# Designing an antibody Fv against L-dopachrome isomerase

The target is L-dopachrome isomerase from Strongyloididae.

Target sequence: MPYVRLFSNLPETSFTDAFCTEFTDLLAEKLGKDKSRIVMLVQPHTIMSSGGVPGQPSIWIEINNVGQLSPRQTQELSRDLTHFVMEKTTIPRESISILYFDMSPDMVARGGITIAESIAGLK

Starting Fv, numbered sequentially along each chain: VH: EVQLVESGGGLVQPGGSLRLSCAASGYTDNIKFLNWVRQAPGKGLEWVGWIGTVNGYTTYAADFKRRFTFSLDTSKSTAYLQMNSLRAEDTAVYYCAKDPLSYRKSEEQIGVWGQGTLVTVSS VL: DIQLTQSPSSLSASVGDRVTITCSASQDISDYLNWYQQKPGKAPKVLIYFADKLQSGVPSRFSGSGSGTDFTLTISSLQPEDFATYYCQQDLSRPYTFGQGTKVEIK

The structures and binding effects described here may be plausible, but they are computed predictions, not measurements.

## CDR-H2 and the VL loops

Problem: With the starting Fv as the parent, what does VH Y57E + VL L92I + VL Y96H do?

Solution: The variant is predicted to bind far worse and is dropped. In the parent, VH Y57 hydrogen-bonds to target Q56 and rests against P57 and P92, while both VL residues only graze the target. Glutamate may be a poor substitute for a ring against prolines, but the variant has no reliable structure to confirm this.

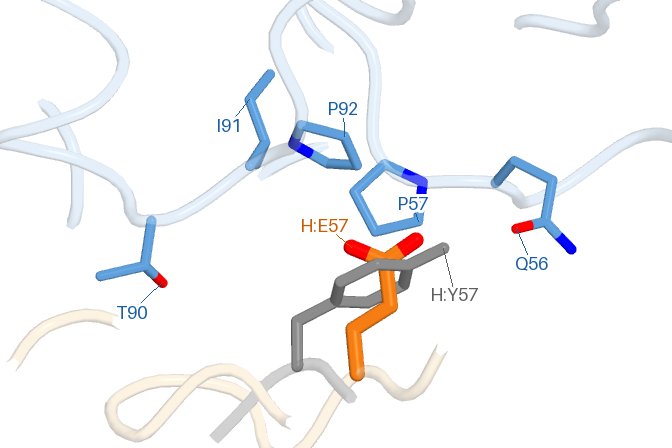
VH Y57E beside target Q56, P57 and P92, with the old side chain gray, the new one orange and target residues blue. The close-ups each come from a single predicted structure, whose polar contacts are dashed; the text goes by what most predictions agree on, which may be fewer bonds.

Problem: How does VH W50V + VH Y57F + VL R94K fare?

Solution: Predicted binding is far worse, so the parent stays. VH W50 covers target I91 and P92, and VL R94 forms a salt bridge with target E94. Valine offers much less nonpolar surface, and phenylalanine lacks the hydroxyl for bonding to target Q56. Either could matter, though the new contacts are uncertain.

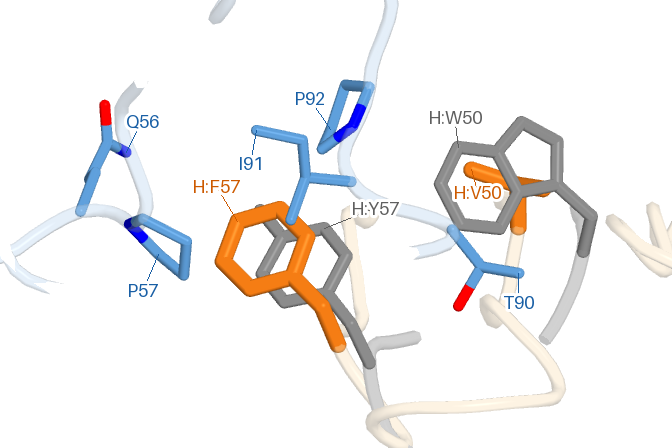
VH W50V + VH Y57F near target Q56, P57, I91 and P92.

Problem: What follows from VH N55H + VL Y32Q + VL S93Y?

Solution: This variant is also predicted to bind far worse, and cannot be placed reliably. VH N55 hydrogen-bonds to target T90 and the backbone of T89, an arrangement that bulkier histidine may not fit. The ring of VL Y32, which lies against target R93, is removed too.

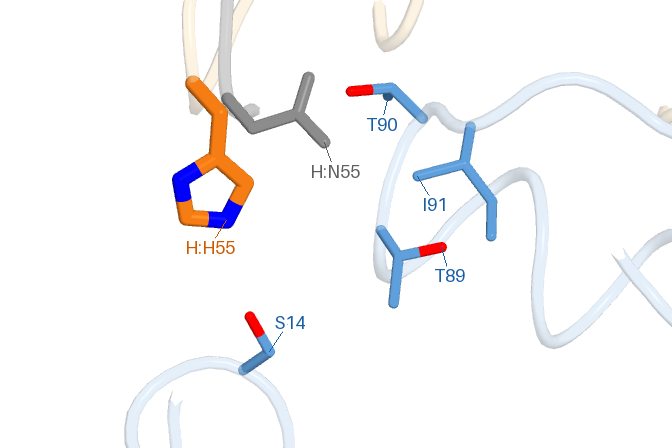
VH N55H overlaid on the parent's pose, near target S14, T89 and T90.

## CDR-H3, CDR-H1 and their neighbors

Problem: What is the effect of VH Y103F + VH R104Q + VL Y32L?

Solution: Modelled binding is far worse, with no dependable pose. VH Y103 lies against target H83, F84 and E87, whereas VH R104 has no lasting contact. Phenylalanine preserves the VH ring, so losing the VL ring beside target R93 is a plausible cause, though not an isolated one.

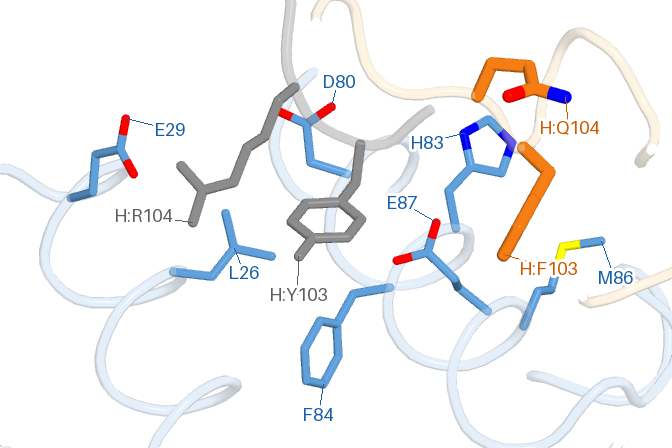
VH Y103F + VH R104Q overlaid on the parent's pose, near target D80, H83, F84 and E87.

Problem: How does VH K32R + VH F33T + VL Y32W compare with the parent?

Solution: It is expected to bind far worse. VH K32 meets target E87, and VH F33 covers target M86, T90 and I91. Small, polar threonine may leave that largely nonpolar patch exposed, and tryptophan may crowd target R93. With the variant's placement unresolved, both remain guesses.

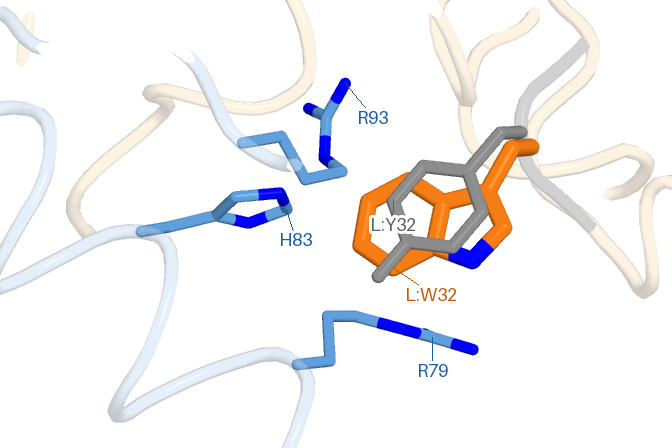
VL Y32W overlaid on the parent's pose, near target R79, H83 and R93.

Problem: What happens with VH F33L + VH Y57S + VL F50I?

Solution: The prediction is far worse binding, without a trustworthy structure. Each change removes an aromatic ring, respectively from target M86 and I91, from target P57 and P92, and from target H83. The smaller replacements probably cover these surfaces less well.

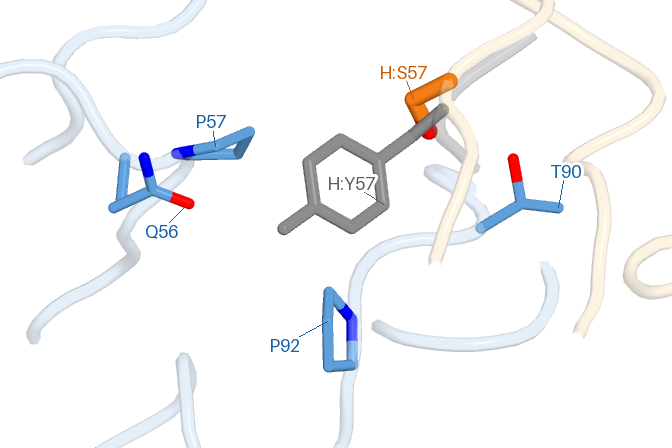
VH Y57S overlaid on the parent's pose, near target Q56, P57 and P92.

## Around target T90 to E94

Problem: Where does VH W50L + VH V54N + VL R94H lead?

Solution: It leads to far worse predicted binding and an uncertain pose. VH V54 nestles against target K88, T89 and T90, with a backbone hydrogen bond to T90. Asparagine could keep that bond but may pack poorly. The large VH W50 ring and the VL arginine paired with target E94 also disappear, so blame cannot be assigned.

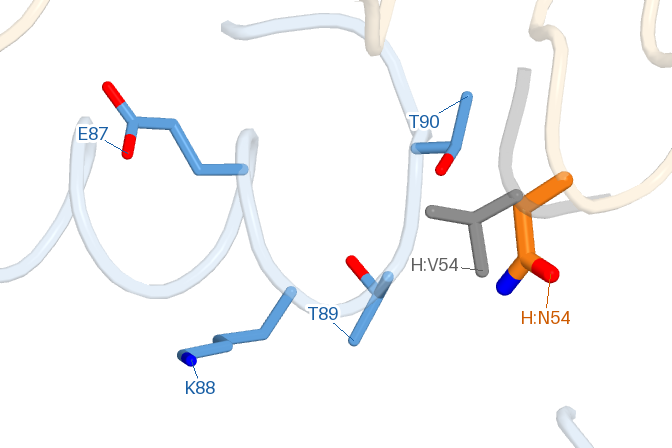
VH V54N beside target K88, T89 and T90.

Problem: What does VH F33L + VL F50Y + VL D91S do?

Solution: The variant is predicted to bind far worse, and its contacts cannot be established. VL D91 makes a backbone hydrogen bond with target R93, which serine could in principle retain, and tyrosine keeps a ring for target H83. That casts suspicion on VH F33L, now seen in another unfavorable combination but never alone.

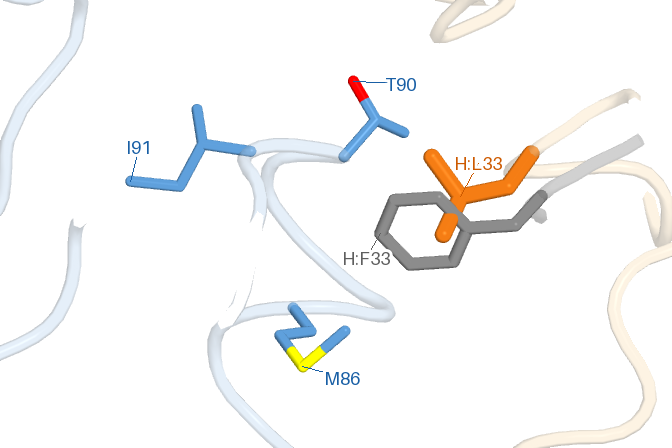
VH F33L beside target M86, T90 and I91.

Problem: What about VH T53Y + VH Y103N + VL L92Q?

Solution: Computed binding is far worse, leaving the starting Fv as the parent. VH T53 only brushes target T90, yet there may be no room there for tyrosine. Asparagine probably cannot cover target H83 and F84 as VH Y103 does. No reliable pose separates these explanations.

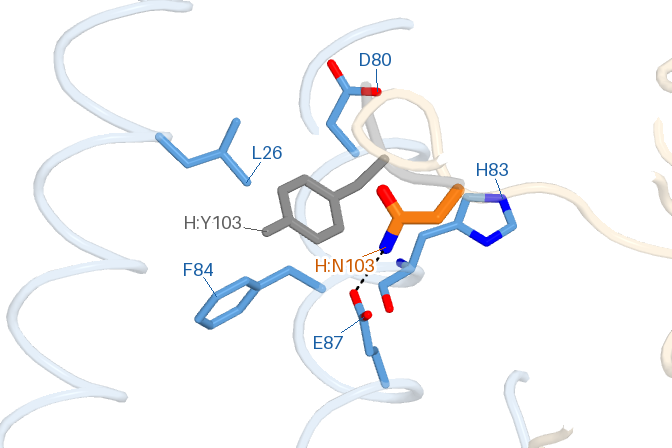
VH Y103N beside target D80, H83, F84 and E87.

## CDR-H3 and the VL loops

Problem: How does VH Q109E + VL D31E + VL S93T fare?

Solution: It is predicted to bind better and becomes the parent. Where VH Q109 had no stable contact, glutamate hydrogen-bonds to target H83, despite approaching the like charge of target E87. The longer VL E31 keeps the salt bridge to target R79, and VL T93 still only skims target E94.

Elsewhere, VL D91 gains a salt bridge to target R93, and VH Y103 trades contact with target E87 for contact with R79 and a hydrogen bond to D80. The benefit may thus come partly from neighbors settling differently.

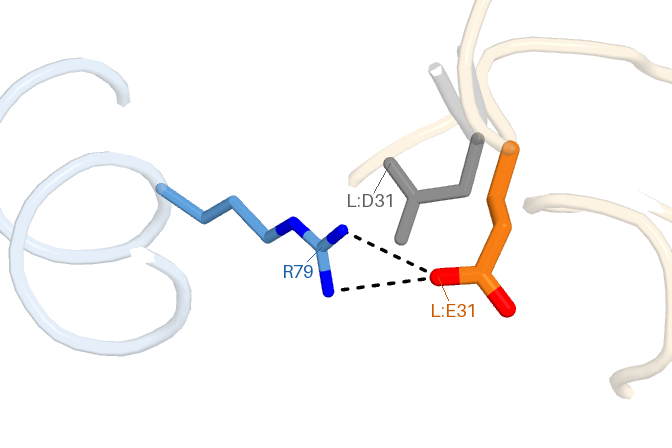
VL D31E beside target R79.

Problem: What follows from VH L101Y + VH R104E + VL R94T?

Solution: Predicted binding is better, and all these changes are carried forward. VH Y101 retains leucine's contact with target M86 and adds a hydrogen bond to E87. VH R104 hardly reached target H83, whereas glutamate forms a salt bridge with target R79, suggesting that negative charge suits this spot.

VL T94 gives up the salt bridge to target E94 and the contact with P92, but hydrogen-bonds to E94 and keeps the backbone bond. New backbone bonds also join VH T53 to target T90 and VH S102 to target R93, while some packing on target K88 and R79 is lost. No single change can take the credit.

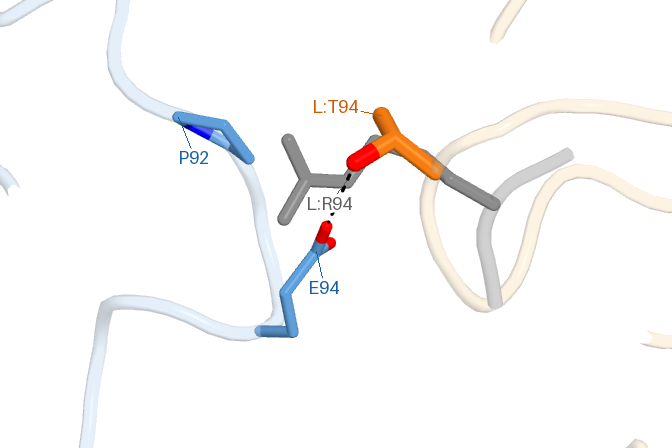
VL R94T beside target P92 and E94.

Problem: What is the effect of VH G52Q + VH Y101N + VL Y96S?

Solution: This variant is expected to bind far worse than the new parent and is set aside. Asparagine is probably too short to span target M86 and E87 as VH Y101 does. Glutamine may also crowd target T90 where VH G52 leaves space, although the new arrangement is unresolved.

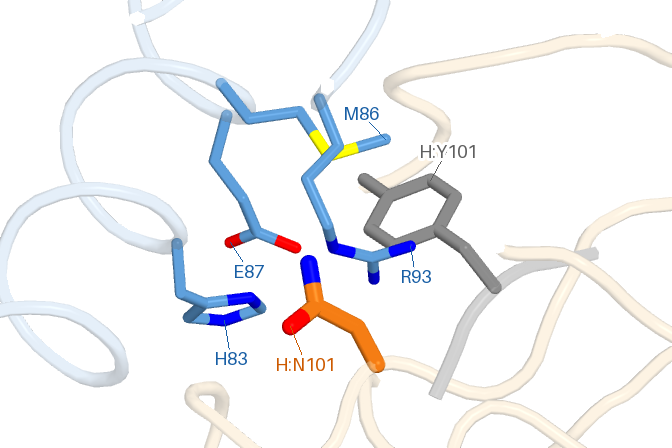
VH Y101N overlaid on the parent's pose, near target M86 and E87.

Problem: How does VH Y101L + VL D91Q + VL L92F compare?

Solution: It is predicted to bind worse, so the parent stands. VH L101 touches target E87 but lacks tyrosine's hydrogen bond and its contact with M86. Neutral VL Q91 keeps the backbone bond to target R93 but loses the salt bridge, while VL F92 stays marginal. The backbone bonds from VH T53 and VH S102 vanish as well, so lost polar pairing is a likely explanation.

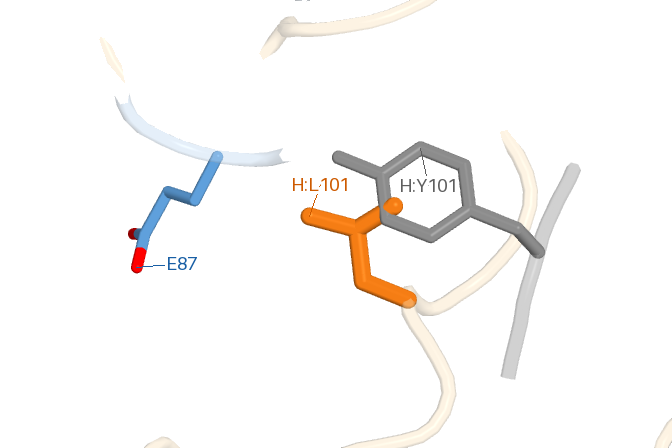
VH Y101L beside target E87, with the parent overlaid on the variant's pose.

## CDR-H2 and CDR-L3

Problem: What happens with VH Y57H + VL S30N + VL T94I?

Solution: Far worse binding is predicted, and the changes are not kept. Histidine offers target P57 and P92 a smaller, more polar ring, and isoleucine lacks threonine's hydroxyl for target E94. VL S30 only grazes target R79. Without a dependable pose, the cause stays open.

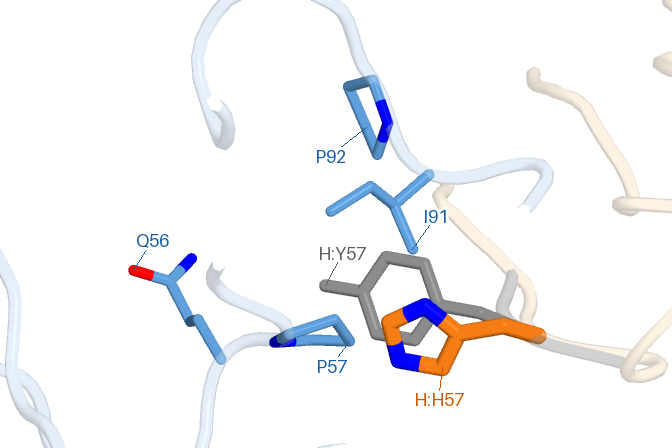
VH Y57H overlaid on the parent's pose, near target P57 and P92.

## The whole interface

The best design carries VH L101Y + VH R104E + VH Q109E + VL D31E + VL S93T + VL R94T, and is predicted to bind far better than the starting Fv.

Final sequence: VH: EVQLVESGGGLVQPGGSLRLSCAASGYTDNIKFLNWVRQAPGKGLEWVGWIGTVNGYTTYAADFKRRFTFSLDTSKSTAYLQMNSLRAEDTAVYYCAKDPYSYEKSEEEIGVWGQGTLVTVSS VL: DIQLTQSPSSLSASVGDRVTITCSASQDISEYLNWYQQKPGKAPKVLIYFADKLQSGVPSRFSGSGSGTDFTLTISSLQPEDFATYYCQQDLTTPYTFGQGTKVEIK

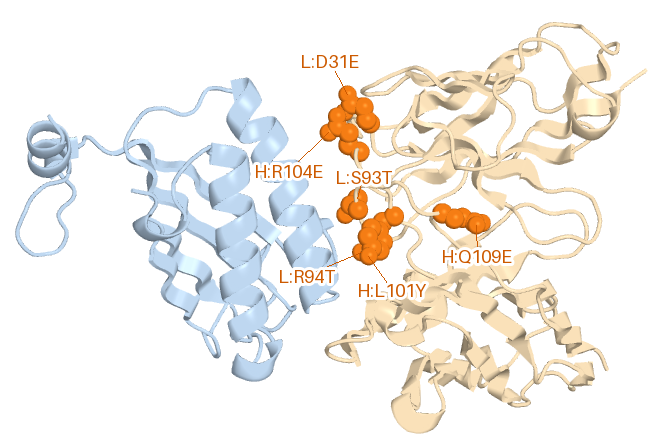
The final complex, with the target pale blue, the binder pale orange and side chains that differ from the start as orange spheres.

The predictions favor aromatic cover for the target's nonpolar surfaces: VH F33, W50 and Y101 around target M86, VH Y57 against target P57 and P92, and VH Y103 against target H83. Along target T89 and T90, they favor keeping compact VH T53, V54 and N55.

Charged target residues appear to want complementary partners. Target R79 pairs with VH E104 and VL E31, target D80 with VH K105, and target R93 with VL D91 beside the ring of VL Y32. For target E94, the hydrogen bonds of VL T94 appear sufficient.

The predictions argue against shrinking the contacting rings, adding bulk beside target T90, or neutralizing VL D91. Because every change comes in a group, these preferences remain inferences.